A protein surface built mostly from strands asks a binder to solve two chemical problems at once: cover its greasy side chains, and leave the charges among them either paired or open to water. The site on this target, a DUF1579 domain-containing protein, mixed leucines and a tyrosine with arginines and acidic residues, bordered by glycine-rich loops.

The target sequence, possibly a single domain of the protein: MKTLLANGPSNLYATEMEQFGRLAGHWATRITYYPTDGSPARHVSGEWEFGYALEGRAVLDVWRWPGREELLASGRAPDQECGLCVRIWDPRLQLWRFTFHGTAHGDLVHMYARQIDDEIVMERAAGGDLVRWTFTDITAAAFHWRNERSTDGGHTWRLDQEADARRREATQEPG

The starting design, a 73-residue minibinder: MALVKVTVRYNPIDADGNVSDELREVTLEVSPRDAEVVRRVQEAPEDQRQEDPALSSYAQAYVQRLLAKAARR

Predicted complex (target, then binder):
């Protein structure tokens, strides 16, 4: 099990690993979905947890809503999302390789990403559409995330979903 | 940072979102960082590109974003 979880980045690519690895820890999220059909925006509260794995060669994260405490307290129905992301630095390409495995709806997403200035930008094409996920306004205590789509070759972008993340204190959970 | 020239190859996407199957080639003036990304993804070995369709998808999205940015200038 020592190989599965790690306390920090590998020495091989420590600087690059910290691009996502600085997010390590637990975050409370407010997530907004913007339907394309004119329906009202949907707001949910969730959790996002990042950590080093594979001897510091990967950053994993778990994205979920509702949060675990809310789910257990409410006993609510299975309308939820929970998934695992794997993020691996590719030094030959100078890009992050990304995969999301969703457990609630069977989603599988594969993308590449890089840091641009103070933001991390993930991109893919989906037929004639372009998709980008962006981590912005990153500090030790907070960050913002956006999921955007363009149907006109990147000239205009629609915001499909976004999240505001606030870091949770580690002392809230007994060790 | 000064802009540098890079030649990109891409499948055009029209205003209705249709993807052409004919590759186009254009020279853009972009940041040095953008030029390096383009070079790495366009020059990646063929076997890597065939085994990882997400890399080709990223390259197309990246280039289309640069084309859209250049058109706004």
């Amino acid at each position: 099990m020592k190989t599965l979880l790690a306390n920090g980045p590998s020495n091989l690519y420590a600087t690059e690993m910290e691009q996502f690895g600085r997010l390590a820890g637990h975050w409370a999220t407010r997530i907004t979905y913007y339907p394309t059909d004119g329906s009202p925006a949907r707001h949910v509260s969730g959790e996002w947890e990042f950590g080093y794995a594979l001897e510091g060669r990967a950053v994993l994260d778990v994205w979920r809503w509702p949060g675990r405490e809310e789910l257990l307290a409410s006993g609510r129905a299975p309308d939820q999302e929970c998934g695992l992301c794997v993020r691996i630095w590719d030094p030959r390409l100078q890009l992050w390789r990304f995969t999301f495995h969703g457990t609630a709806h069977g989603d599988l997403v594969h993308m590449y990403a890089r840091q641009i200035d103070d933001e991390i930008v993930m991109e893919r094409a989906a037929g004639g559409d372009l998709v980008r996920w962006t981590f912005t306004d990153i500090t030790a205590a907070a960050f913002h995330w956006r999921n955007e789509r363009s149907t006109d070759g990147g000239h205009t972008w629609r915001l499909d979903q976004e999240a505001d993340a606030r870091r949770r204190e580690a002392t809230q959970e007994p060790g | 940072m000064a802009l540098v020239k890079v030649t990109v190859r891409y499948n055009p996407i029209d205003a209705d979102g249709n993807v052409s199957d004919e590759l186009r080639e254009v020279t853009l003036e972009v940041s040095p960082r953008d030029a390096e990304v383009v070079r790495r993804v366009q020059e990646a070995p063929e076997d890597q590109r065939q085994e990882d369709p997400a890399l080709s998808s990223y390259a197309q999205a990246y280039v289309q974003r640069l084309l859209a940015k250049a058109a706004r200038r």

Nothing here was measured at the bench; the structures and the effects on binding were all computed.

At the start, the binder's third helix supplied most of the interface. Its L55 and Y58 together covered a hydrophobic patch formed by target L93, L95 and Y112. Farther along, its R65 paired with target E123, and its A68 met target G154 and H155. From the binder's first helix, R33 and D34 formed salt bridges with target D117 and R114, respectively. Each variant carried one or two swaps in the binder and was compared with the reference, the best design up to that point.

The first variant, V37Y/L55W, was predicted to diminish binding. In the first helix, Y37 kept valine's contact with target R114, reached target L95 and hydrogen-bonded to the backbone of target Q94. W55 added target L95 to the leucine's partners. Elsewhere, binder D47 and Q48 gained contacts, but binder R40 left target L93 and binder Y62 lost its hydrogen bond to target R114. The two bulky rings may have bought new interactions by disturbing better ones.

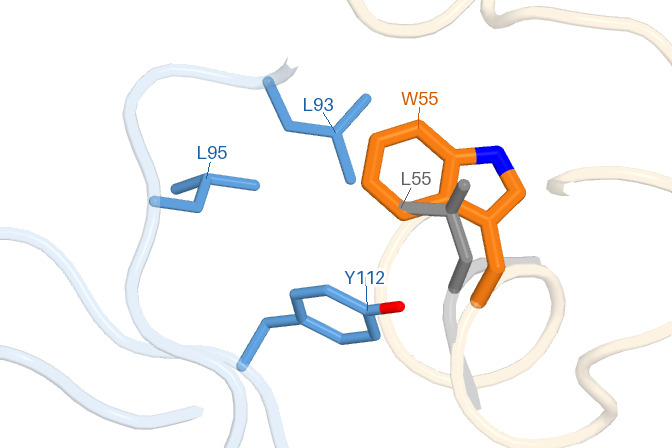
L55W beside target L93, L95 and Y112, with the old side chain in gray, the new one in orange and target residues in blue. Here and below, any dashes link polar atoms that lie close in one sampled model; the text goes by what most predictions agree on, which may be fewer bonds.

L55A/A68R was far inferior by the score, and the binder could no longer be placed reliably on the target. Alanine removed most of the side chain that had covered target L93 and Y112, while arginine put a long, charged group where a methyl had met target G154 and H155. Either lost packing or crowding could have been responsible.

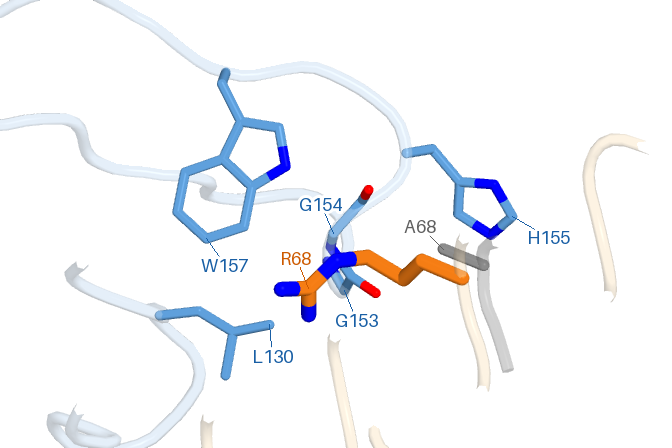
A68R overlaid on the reference pose, near target G153, G154, H155 and W157.

With R40F/S57V, predicted binding fell sharply, and no trustworthy complex emerged. In the first helix, R40 had lain against target L93 and Q94; in the third, S57 had hydrogen-bonded to the backbone of target A125. Valine lacks serine's hydroxyl, and a rigid phenyl ring cannot bend as arginine does, so both swaps were plausible culprits.

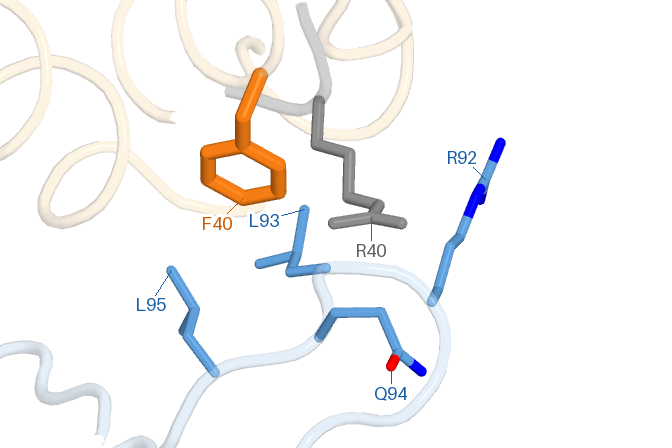
R40F with target R92, L93, Q94 and L95.

The variant L55M/A68L scored about level with the reference. Methionine retained target L93 and Y112 and extended to L95, while leucine occupied alanine's place against target G154 and H155. Binder Q64 also gained a hydrogen bond to the backbone of target G153. Both positions apparently accepted another nonpolar side chain, but the extra contacts brought no clear advantage, and the starting design stayed on.

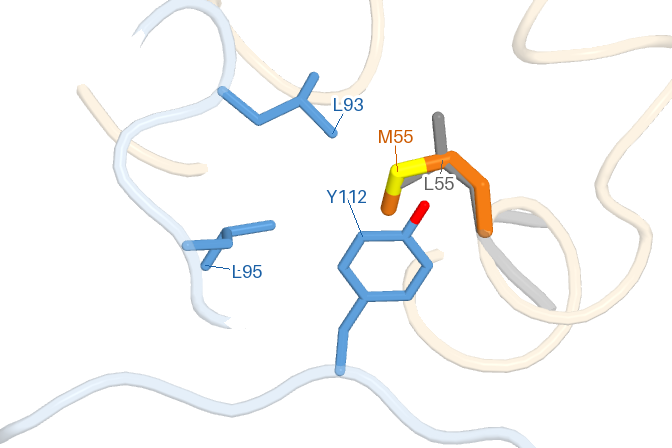
L55M against target L93, L95 and Y112.

A15L/A61T was predicted to diminish binding greatly, leaving the binder's placement uncertain. A15, in a binder loop, had only grazed target T151 and D152, whereas A61 in the third helix had sat directly on target E123 and R124. A branched threonine may have been too wide for that spot, though the two swaps were never separated.

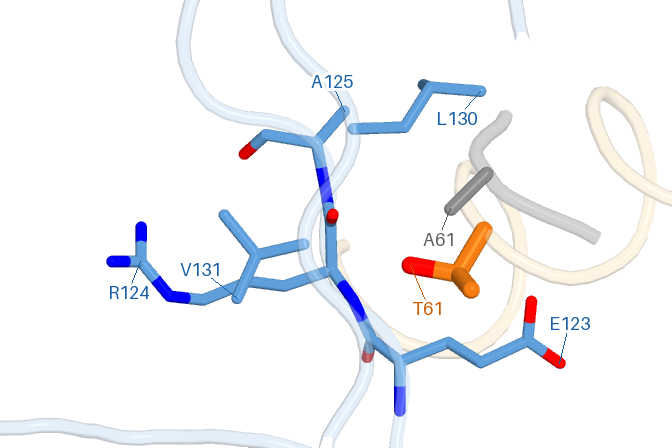
A61T overlaid on the reference pose, near target E123, R124, A125 and L130.

The single swap A44V was predicted to boost binding, and it became the new reference. This binder loop position only brushed target L93, both before and after. Elsewhere, binder R65 traded one positively charged neighbor, target R132, for another, target R114. The gain belonged to the valine, but the contacts did not explain it.

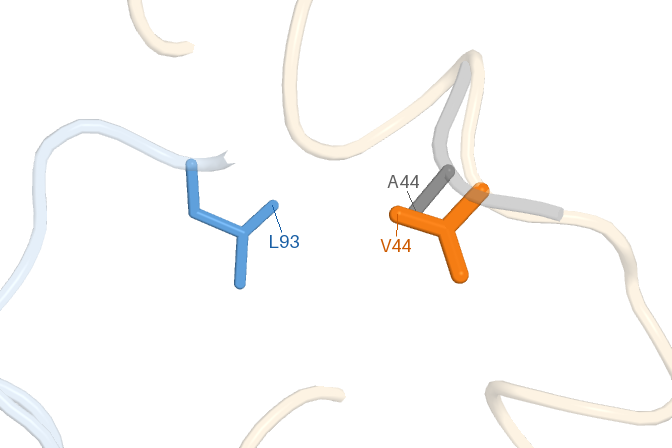
A44V next to target L93.

A54G/Q60F, both in the third helix, proved superior by the score. Glycine gave up most of alanine's contact with target H110 and Y112. Phenylalanine kept glutamine's contact with target A125 and extended to L130, offering a flat nonpolar face to two aliphatic side chains. Nearby, binder S57 lost its backbone-to-backbone hydrogen bond with target A125 but settled against target R124. The ring seemed the likelier source of the gain, although neither swap was tested alone. Both were carried forward.

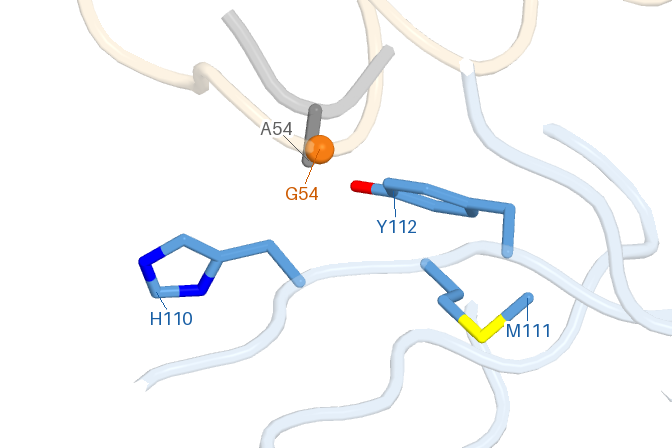
A54G with target H110, M111 and Y112.

Q64L, one helical turn beyond F60, was inferior by the score. Leucine rested on target L130 just as glutamine had, but binder F60 lost its own contact with that residue, and binder A68 came away from target G154. Despite some new packing elsewhere, the leucine may have competed with the phenylalanine for the same small surface.

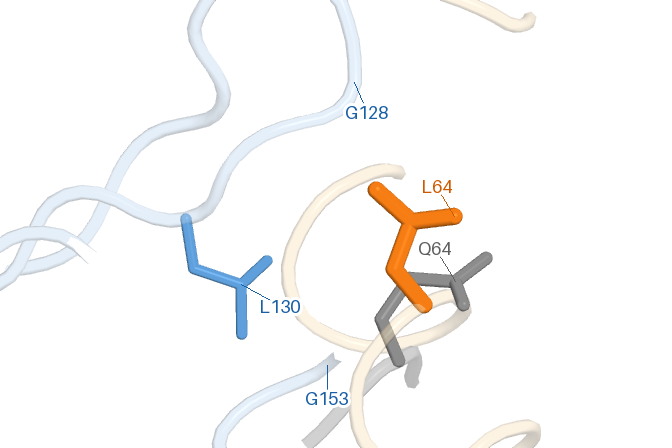
Q64L near target G128, L130 and G153.

At the same position, Q64E left predicted binding essentially unchanged and was not kept. Glutamate still lay against target L130, and this time binder F60 held its contacts. Together with the leucine result, this suggested that a polar side chain of glutamine's shape suited the position, whether charged or neutral.

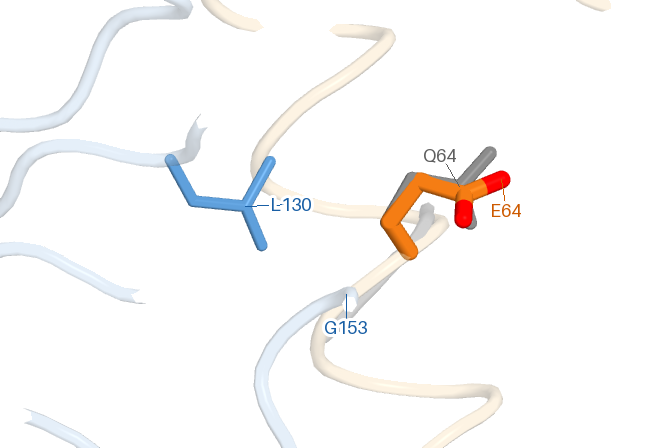
Q64E beside target L130 and G153.

V41Y/P53L was predicted to diminish binding. In the first helix, V41 had skimmed target L93 and L95, and the larger tyrosine skimmed only L93. Early in the third helix, replacing proline removed a faint contact with target H110. Binder I13 and V44 gained some packing, but binder F60 slipped off target A125. The added bulk seemed to shift the interface without either new side chain finding a firm partner.

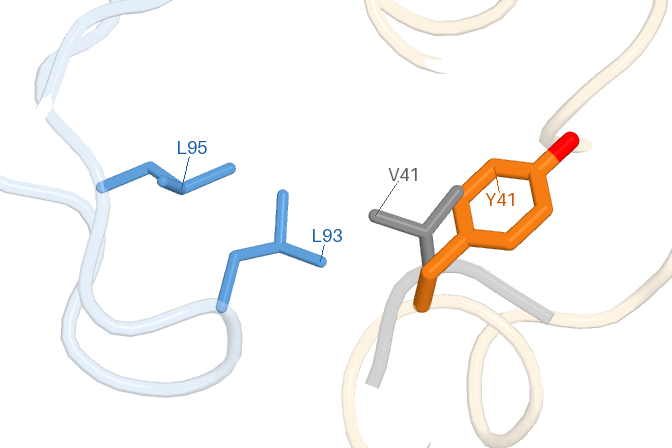
V41Y with target L93 and L95.

A15E made no appreciable difference to the score, and the reference stood. Neither alanine nor glutamate at this binder loop position made lasting contact with the target, so the new charge probably just faced water.

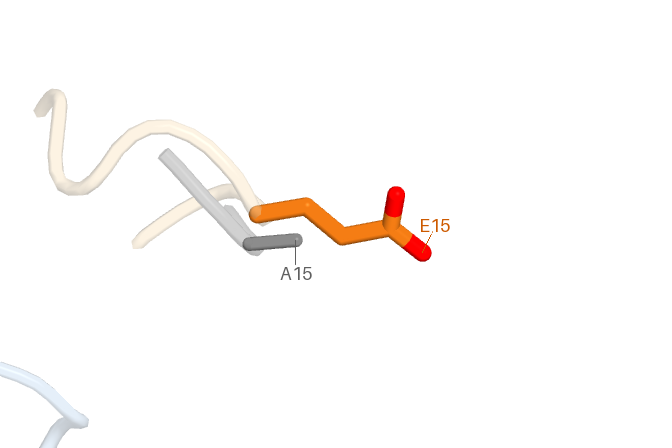
A15E, with no target residue near enough to be drawn.

The variant G17L/Y58E was far inferior by the score and yielded no dependable binding geometry. Binder Y58 had spanned target L95, Y112 and E123. Glutamate removed that aromatic cover and would have brought a negative charge close to the acidic target E123. Loop residue G17 had made only glancing contact with target G128 and T151, but losing glycine's flexibility could also have contributed.

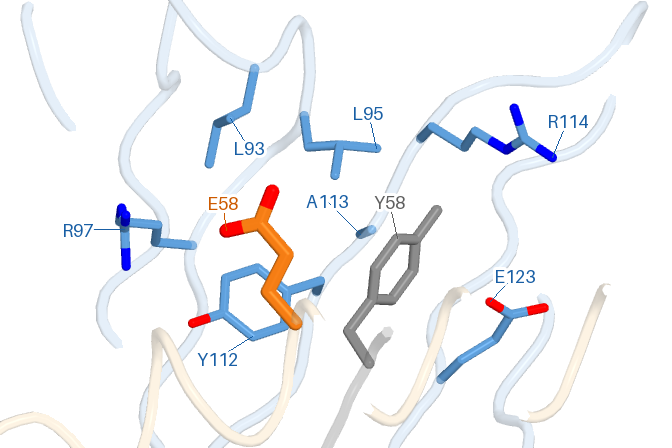
Y58E among target L95, Y112, R114 and E123.

For Y58V/A71Y, predicted binding was severely diminished, again without a credible docked structure. Valine is hydrophobic, but it was probably too short to span the surface that Y58 had covered, and it is a poor helix former. Binder A71, near the end of the third helix, had only just reached target H155; the effect of a tyrosine there could not be separated out.

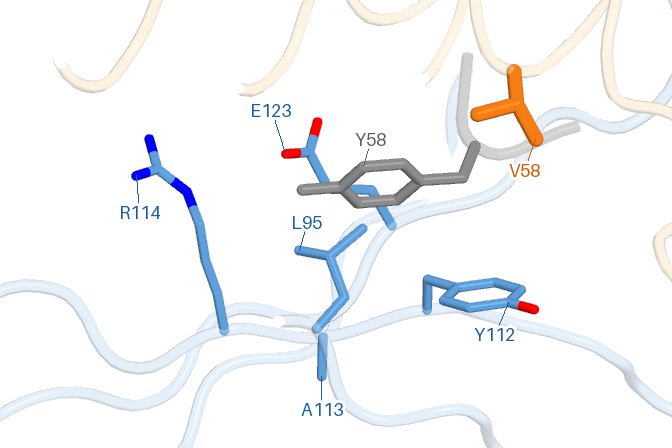
Y58V overlaid on the reference pose, near target L95, Y112, R114 and E123.

R33W/Y58K also scored far below the reference, with the binder's position unresolved. Tryptophan could not reproduce the salt bridge from binder R33 to target D117. Lysine might in principle have paired with target E123, but it offered no ring to target L95 and Y112. Every variant that replaced Y58 had fared very badly, which pointed to that tyrosine as an anchor, although each also carried a second swap.

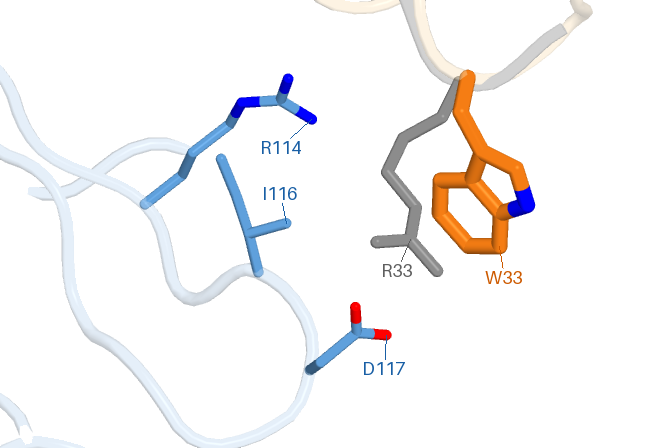
R33W overlaid on the reference pose, near target R114, I116 and D117.

Q48E/Y62F was predicted to boost binding, and both swaps entered the reference. In the second helix, Q48 had hardly engaged target R92, whereas glutamate formed a salt bridge with it. In the third, phenylalanine gave up tyrosine's hydrogen bond to target R114 but kept its ring against that arginine. Binder D14 also gained a backbone hydrogen bond with target G128, and binder V44 came to rest on target R92. The new charge pair was an appealing explanation, though the credit could not be divided.

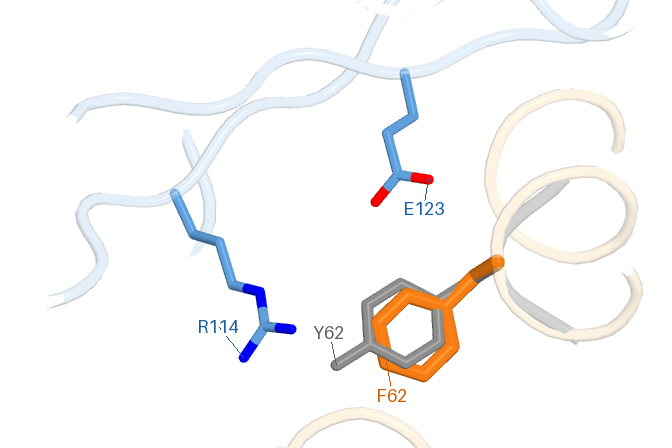
Y62F beside target R114 and E123.

Tried on this updated reference, A15E was neutral by the score and was set aside. Alanine had by now come within light contact of target G127 and G128, while glutamate found no stable partner. Binder R33 also lost its packing against target I116, at no evident cost.

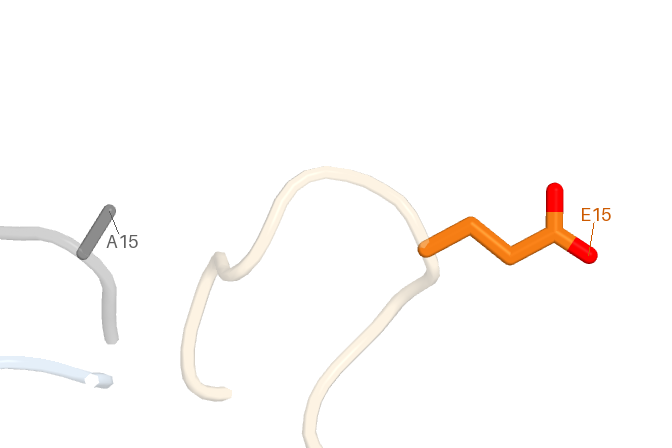
A15E with the earlier binder overlaid on the new pose, and no target residue close enough to show.

V37L/A68S came out inferior by the score and was dropped. Leucine kept target R114 and added L95. Serine hydrogen-bonded to the backbone of target G154 and H155, though it no longer packed against the histidine. Meanwhile, binder F62 lost its contact with target R114. Both variants that enlarged V37 had thus weakened the link between binder position 62 and that arginine, which hinted at crowding, although neither isolated the swap.

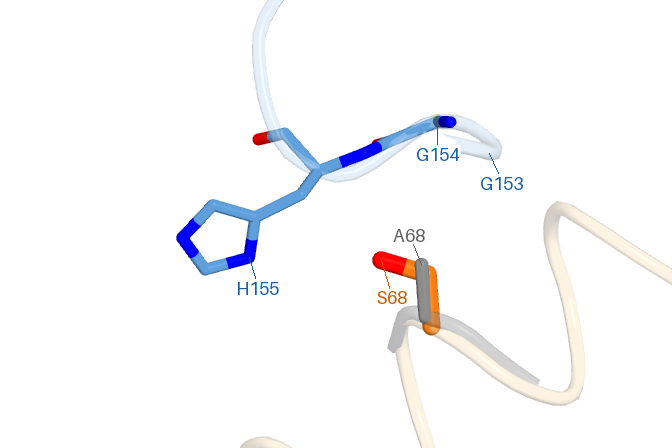
A68S with target G153, G154 and H155.

The best design overall carried A44V/Q48E/A54G/Q60F/Y62F. It was far superior to the start by the score, and its interface was predicted with confidence.

Its sequence: MALVKVTVRYNPIDADGNVSDELREVTLEVSPRDAEVVRRVQEVPEDERQEDPGLSSYAFAFVQRLLAKAARR

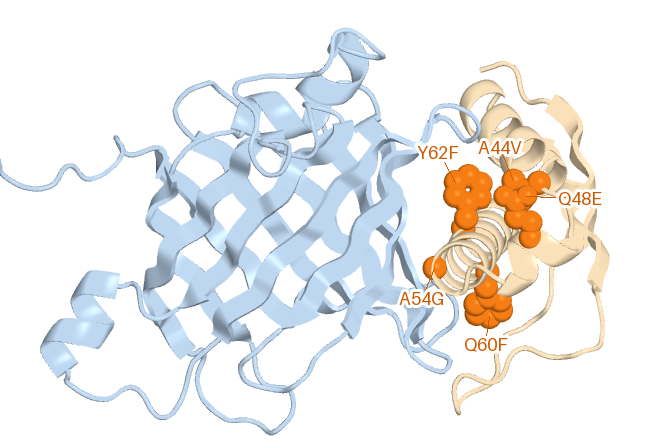
The final complex, with the target in pale blue, the binder in pale orange and the side chains that differ from the start as orange spheres.

The predictions favored a binder that laid a helix with a largely hydrophobic face across the target's strands. At its center, they favored tyrosine at binder position 58 over target L95, Y112 and E123, and leucine or methionine at 55 against target L93 and Y112. The best design flanked these with phenylalanines at 60, on target A125 and L130, and at 62, on target R114. It kept small residues close to the strands, serine at 57 and alanine at 61, along with a polar side chain at 64. Valine was preferred to alanine at 44, for unclear reasons.

Around that core, the favored design matched the target's charges: binder E48 with target R92, binder D34 with target R114, binder R33 with target D117, and binder R65 with target E123.

The changes to avoid, mostly inferred from paired swaps, were removing the ring at binder position 58, trimming 55 to alanine, putting branched side chains at 57 or 61, and placing phenylalanine at 40 or arginine at 68. Extra bulk at 37 or 41 and leucine at 64 were also disfavored. Those last variants all gained contacts while unsettling a ring at 60 or 62, and their predicted binding fell.